Substitutions in a minibinder against a DUF6980 domain-containing protein

An arginine marked the site on this target, a DUF6980 domain-containing protein from Eubacteriales. It sat on a helix next to an aspartate, between an exposed strand edge and an aromatic patch.

Target sequence: MMTFCCEDMKNNINTNCCEHNEKFQCSDSLIYYDLIFDEYGLIVHDGGNSYILIKFCPWCGAELPESKRDKWFEELEQLGYDSPYDKEIPQKYKSDKWYR

Starting binder, 91 residues: HNEIEVEVVIEDSGLIRVTVRDDGKTTIKEVFIPPEHPGTPVIFNFKNKKGEEVEVDIRPKGIRIILRRDGKSKYIRVRTLPKRLRVIINR

Predicted complex (target, then binder):
Amino acid sequence: MMTFCCEDMKNNINTNCCEHNEKFQCSDSLIYYDLIFDEYGLIVHDGGNSYILIKFCPWCGAELPESKRDKWFEELEQLGYDSPYDKEIPQKYKSDKWYR
Amino acid sequence: HNEIEVEVVIEDSGLIRVTVRDDGKTTIKEVFIPPEHPGTPVIFNFKNKKGEEVEVDIRPKGIRIILRRDGKSKYIRVRTLPKRLRVIINR
Repeated sequence: MMTFCCEDMKNNINTNCCEHNEKFQCSDSLIYYDLIFDEYGLIVHDGGNSYILIKFCPWCGAELPESKRDKWFEELEQLGYDSPYDKEIPQKYKSDKWYR
Repeated sequence: HNEIEVEVVIEDSGLIRVTVRDDGKTTIKEVFIPPEHPGTPVIFNFKNKKGEEVEVDIRPKGIRIILRRDGKSKYIRVRTLPKRLRVIINR
């Protein structure tokens, strides 16, 4: 169960105004959260899935976790996965279990 | 040729532009990061109707480019952050 810094953040990440899991297509959706990397992004709405990482919640001002994306690649590289997309990586790296 | 070109331009003004050239088609995406917040990471995502995808992750530690096509992935990591980068990816 995910715990967010405030109700406004939780509600926006879980925005249900778009059908068929097309969050990036919903104009009311402002924040994307990537569980694997523990990173929060401000959605650009450029016709694709682009976003800009943020450090603070725009509603409550709480400091958000630093993105773990670099660490994810570094750990997999140390384990011998030079290209983590070409080989089956350990299951924990497909969820938040690698850092929780 | 069956090449995909990815170009990244980072301007002192705060403009970040990524251009993808594939089979005669050019797609450009831009984001402005205020100079007061240098080093803000940006993820650019180019996805076409065939489900082919180019993802460009730009941050102070460098640039990561991921090309997904035909169920396969190509991964390029540049460990510096140049003001201009051009990468040619062969199929």

At the start, binder strand 4 paired with the target backbone at Y51 and L53. Strand 5 faced the arginine, target R69, while strands 6 and 7 covered target F73 and Y85. All structures and effects on binding were computed, and none was measured.

Step 1. Binder strand 4 received I to V at position 43, F to Y at 44 and N to F at 45. I43 had paired with and leaned on target Y51, F44 had grazed S50, and N45 had touched N49 and S50. The modelled interface deteriorated sharply, and the starting design was retained. No reliable binding pose emerged. Disturbed strand pairing was a possible cause, but no single substitution could be blamed.

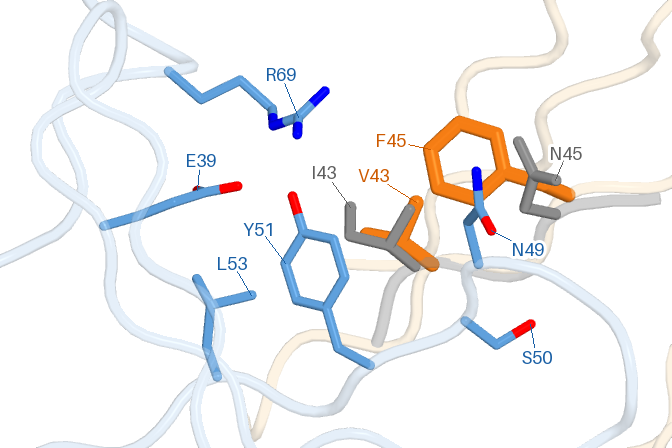
I to V at 43 and N to F at 45, overlaid on the earlier pose near target N49, S50 and Y51, with old side chains gray, new ones orange and target residues blue. These views use one predicted model apiece and draw its polar contacts as dashes; only those that persist from model to model count as bonds in the text.

Step 2. The substitutions were F to L at position 32, P to R at 41 and N to H at 45. F32 had made no lasting target contact, P41 had paired with target L53, and N45 had touched N49 and S50. The modelled interface improved, making this the best design so far. R41 kept the pairing, lay against target R69 and formed a salt bridge with target D70, although binder D57 lost its bridge to R69. H45 added a hydrogen bond to the backbone of target N49. Either new side chain could have supplied the gain.

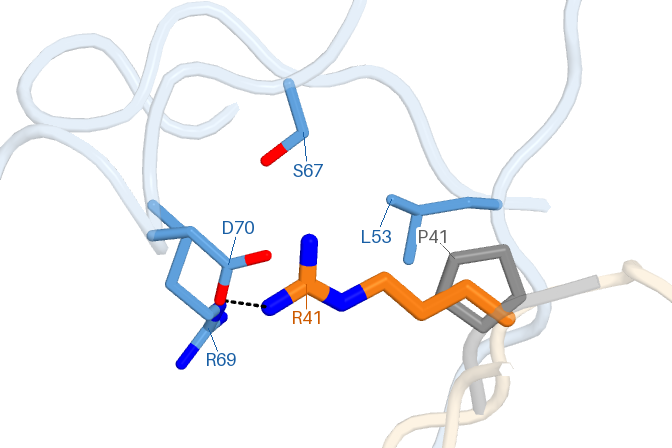
P to R at 41, with target L53, R69 and D70.

Step 3. H to W at position 45 replaced the histidine that hydrogen-bonded to target N49 and S50. The substitution was computed to be unfavorable and was dropped. Tryptophan reached target F24 and Y32 but lost those bonds, suggesting that extra surface did not repay the loss of polar contacts with this loop.

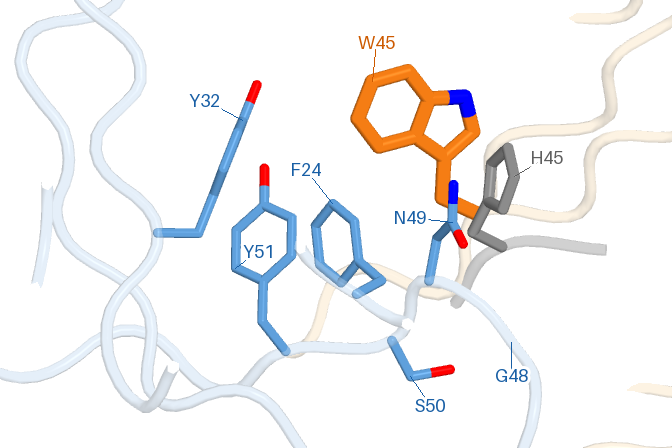
H to W at 45, with target F24, Y32, N49 and S50.

Step 4. H to L at position 45 was combined with I to L at 66. H45 had bonded to target N49 and S50, and I66, on strand 6, had rested against target F73 and Y85. The modelled interface deteriorated greatly, and neither was kept. L45 had no donor for the N49 backbone, and L66, branching farther from the main chain, no longer touched F73. Both losses may have mattered.

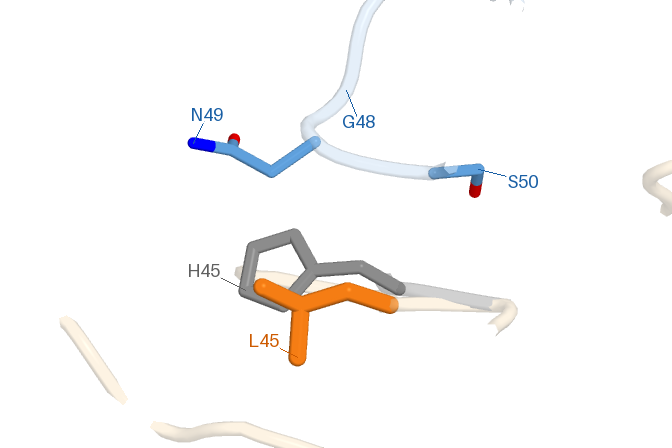
H to L at 45, beside target G48, N49 and S50.

Step 5. This step made R to H at position 41, D to E at 57 and G to F at 71. R41 had bridged to target D70, D57 had sat near that same acid, and loop residue G71 had brushed target Y85 and D86. The computed effect was unfavorable, so the set was discarded. E57 gained a salt bridge with target R69, but H41 reached neither R69 nor D70. Losing the long, positive side chain may have outweighed the new bridge.

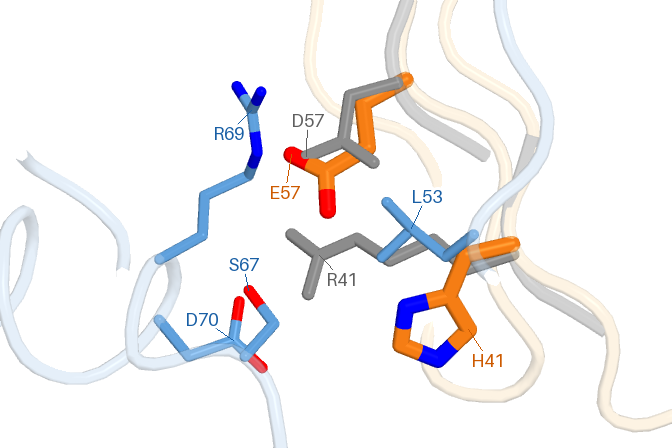
R to H at 41 and D to E at 57, with target L53, R69 and D70.

Step 6. I to Y at position 43 accompanied R to Y at 68. I43 had contacted target Y51, L53 and R69, and R68 had lain on target Y85. The modelled interface was essentially unchanged in quality, and the step 2 design stayed. Both tyrosines preserved most of these contacts, which probably explained the tolerance. Y43 did lose L53, and binder E55 lost its salt bridge with target R69.

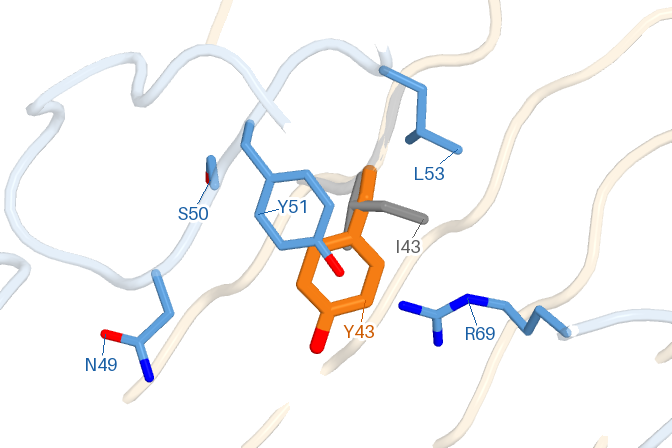
I to Y at 43, with target Y51, L53 and R69.

Step 7. The binder took R to E at position 59, R to K at 64 and I to E at 66. Both arginines had bridged to target D70, R64 and I66 had touched F73, and I66 had also met Y85. The combination was computed to be strongly unfavorable and was rejected. It gave no dependable pose. Plausibly, E59 was repelled by target D70 and E66 placed a charge against the aromatic patch.

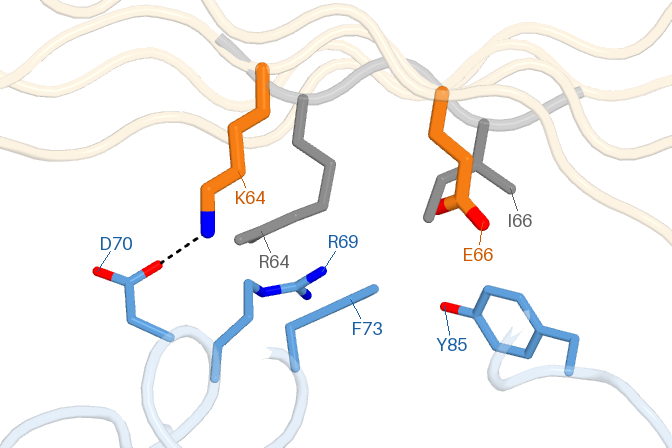
R to K at 64 and I to E at 66, with target D70, F73 and Y85.

Step 8. V to L at position 20 enlarged a strand 2 residue that had no persistent contact with the target. The modelled interface improved, and L20 was carried forward. Leucine also stayed clear of the target, so contacts did not explain the gain. Better packing within the binder was one possibility.

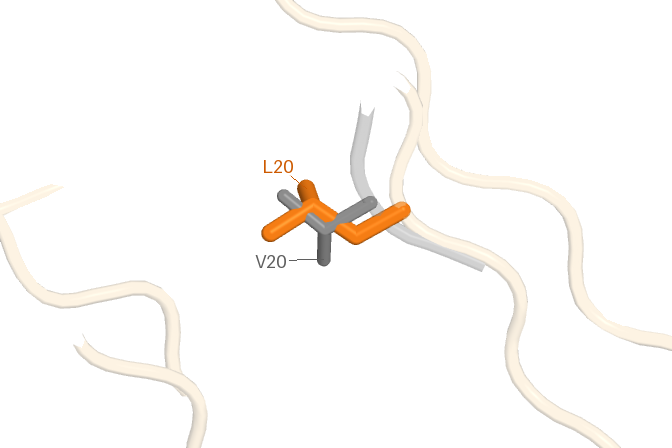
V to L at 20, with no target residue close enough to draw.

Step 9. I to V at position 4, on strand 1, came with R to P at binder position 69, in a loop. Neither old residue had engaged the target steadily. The pair was computed to be favorable and joined the best design so far. No new contacts accounted for this. Proline may have stiffened the loop, but its effect was not separated from that of V4.

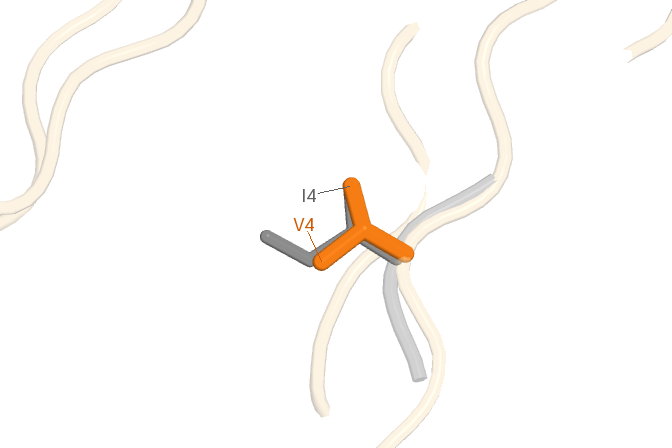
I to V at 4, with no target residue in view.

Step 10. Strand 4 received V to I at position 42, F to M at 44 and H to F at 45. V42 had pressed against target I52, F44 had skimmed S50, and H45 had bonded to N49 and S50. A large deterioration of the modelled interface followed, and the set was dropped. I42, though bigger, only grazed target Y51 and I52, and F45 could not donate the bond to N49. Binder V31 also lost target V44, suggesting a poorer fit along the strand edge.

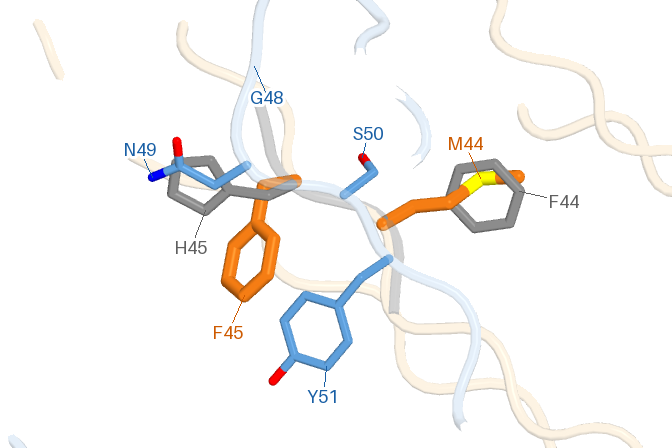
H to F at 45 and F to M at 44, with target N49, S50 and Y51.

Step 11. R to K at position 79 altered a loop residue that had bridged to target E77 at the start but by now had no regular partner. The computed effect was about neutral, and arginine stayed. Lysine kept the charge and likewise found no partner, which probably left little to change.

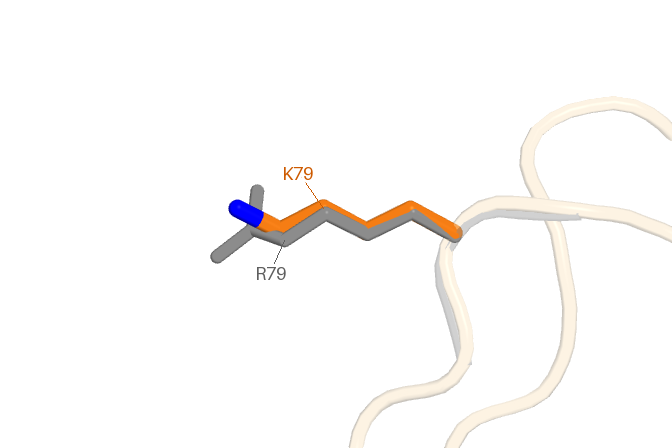
R to K at 79, with no target residue nearby.

Step 12. The substitutions were N to D at position 2 and K to R at 83, both in binder loops, and N to P at 90, on strand 8. None of the old residues had held a target contact. The modelled interface improved, and all three were kept. Their replacements also lay away from the target, leaving the gain unexplained by contacts.

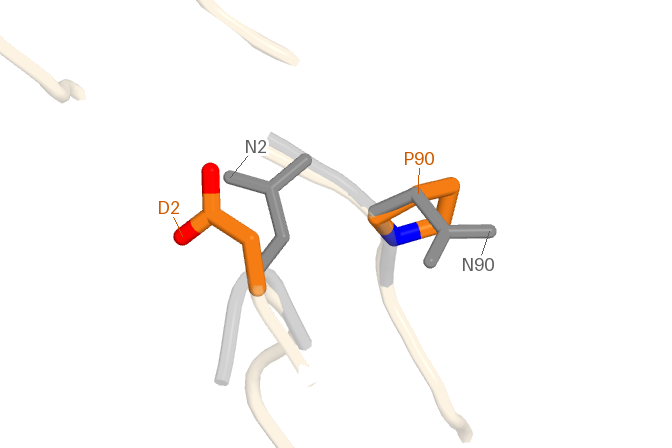
N to D at 2 and N to P at 90, with no target residue in range.

Step 13. F to H at position 44 was tried with E to I at 55 and K to E at 61. E55 had bridged to target R69, while F44 and K61 had lightly touched target S50 and D70, respectively. The result was computed to be highly unfavorable, and nothing was retained. The binder could not be placed reliably. Removing an acid near R69 while adding one near D70 may have spoiled the charge match with the target helix.

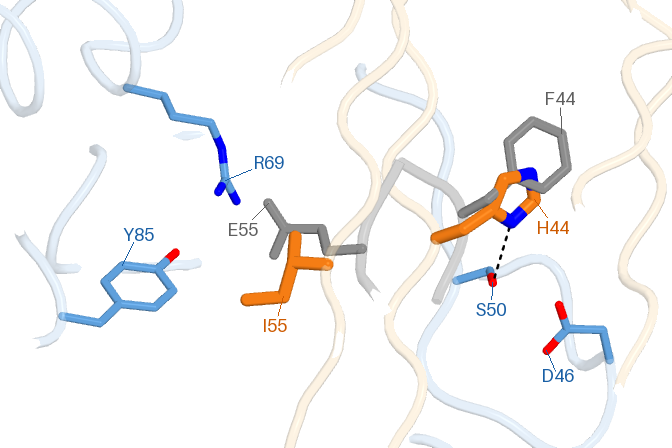
F to H at 44 and E to I at 55, with target S50 and R69.

Step 14. This step combined V to Y at position 31, K to L at 61 and R to H at 68. V31, on strand 3, had nestled against target V44 and I52, K61 had grazed D70, and R68 had lain on Y85. The modelled interface deteriorated, and the step 12 design stayed. H68 still touched Y85, but L61 found no partner, Y31 lost V44 and binder I33 lost I52. Despite new contacts elsewhere, tyrosine may have been too bulky for this hydrophobic patch.

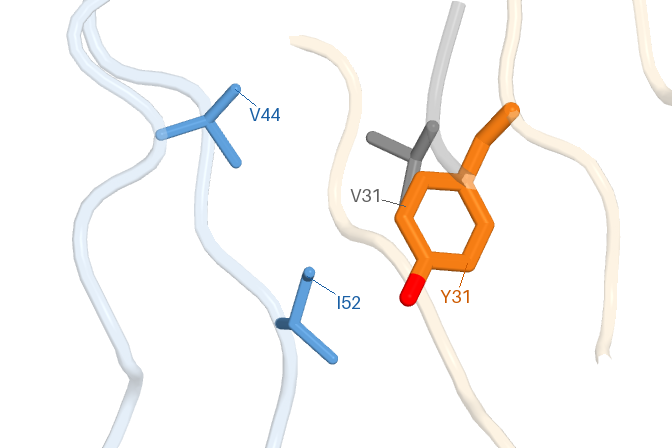
V to Y at 31, with target V44 and I52.

Step 15. E to I at position 55 came with R to M at 68 and G to V at 71. The old residues had, in order, bridged to target R69, rested on Y85 and brushed D86. The set was computed to be unfavorable and was not kept. M68 retained Y85, but the bridge disappeared and binder S73 lost its hydrogen bonds with target D86. The missing charge or a loop distorted by valine could have been responsible.

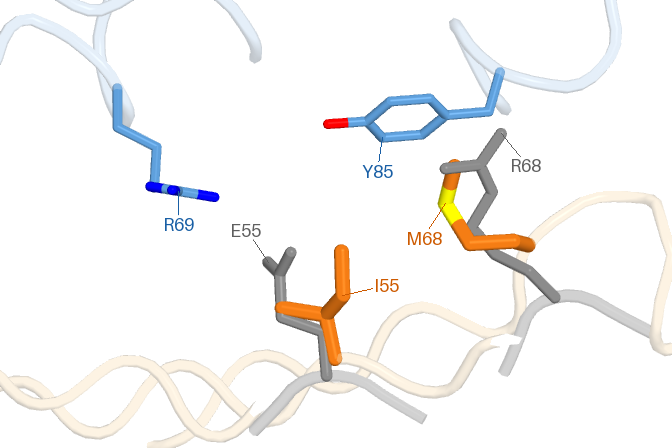
R to M at 68 and E to I at 55, with target R69 and Y85.

Step 16. R to P at position 41 and H to N at 45 restored the starting residues, alongside R to P at 77, on strand 7. Binder R41 and R77 had bridged to target D70 and E77, respectively, and H45 had bonded to the N49 backbone. The modelled interface deteriorated severely, and the variant was set aside. All those interactions vanished, although pairing with target L53 survived. This fitted step 2, but P77 may also have disrupted its own strand.

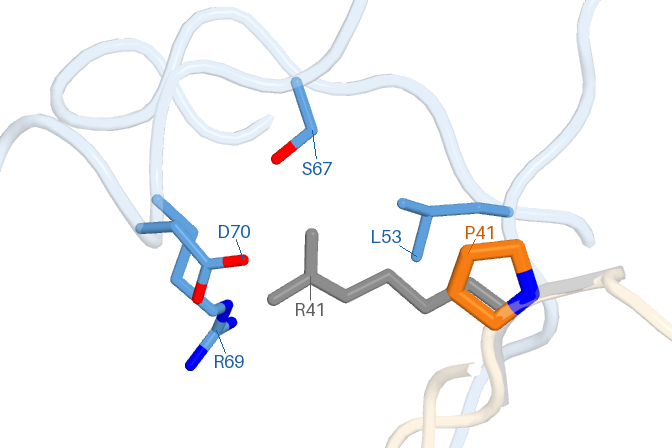
R to P at 41, with target L53, R69 and D70.

The best design overall came from step 12, and its confidently predicted interface was far better than the starting one. It carried L32, R41 and H45 from step 2, L20 from step 8, V4 and P69 from step 9, and D2, R83 and P90 from step 12.

Final sequence: HDEVEVEVVIEDSGLIRVTLRDDGKTTIKEVLIPPEHPGTRVIFHFKNKKGEEVEVDIRPKGIRIILRPDGKSKYIRVRTLPRRLRVIIPR

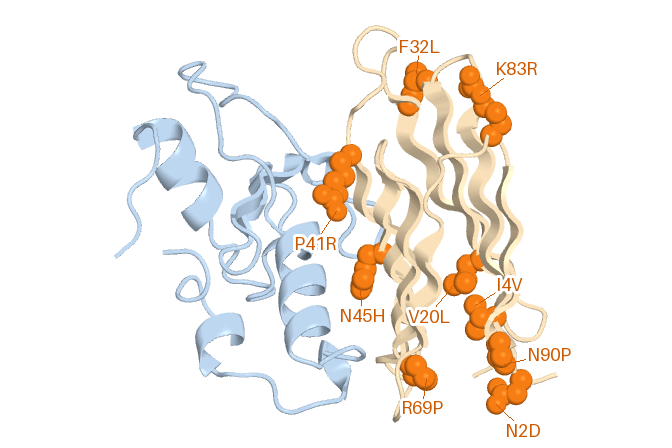
The final complex, with the target pale blue, the binder pale orange and side chains that differ from the start as orange spheres.

The predictions favored a binder strand paired with target L53 and Y51 through positions 41 and 43, with isoleucine or tyrosine at 43. They favored arginine at 41, long enough to reach target D70, and histidine at 45, able to bond to the backbone of target N49. Compact aliphatic residues at binder 31, 33 and 42 suited the patch around target I52. The target's charged helix was matched by binder E55 opposite R69, R59 and R64 opposite D70, and R77 opposite E77. Binder I66, R68 and Y75 covered the aromatic region around target Y85, and substitutions away from the interface added further predicted gains.

The predictions disfavored tryptophan at binder position 45. They also disfavored sets containing leucine or phenylalanine at 45, larger residues at 31 or 42, leucine at 66, acids at 59, 61 or 66, or loss of the charge at 41, 55 or 77, although none of those substitutions was tested alone.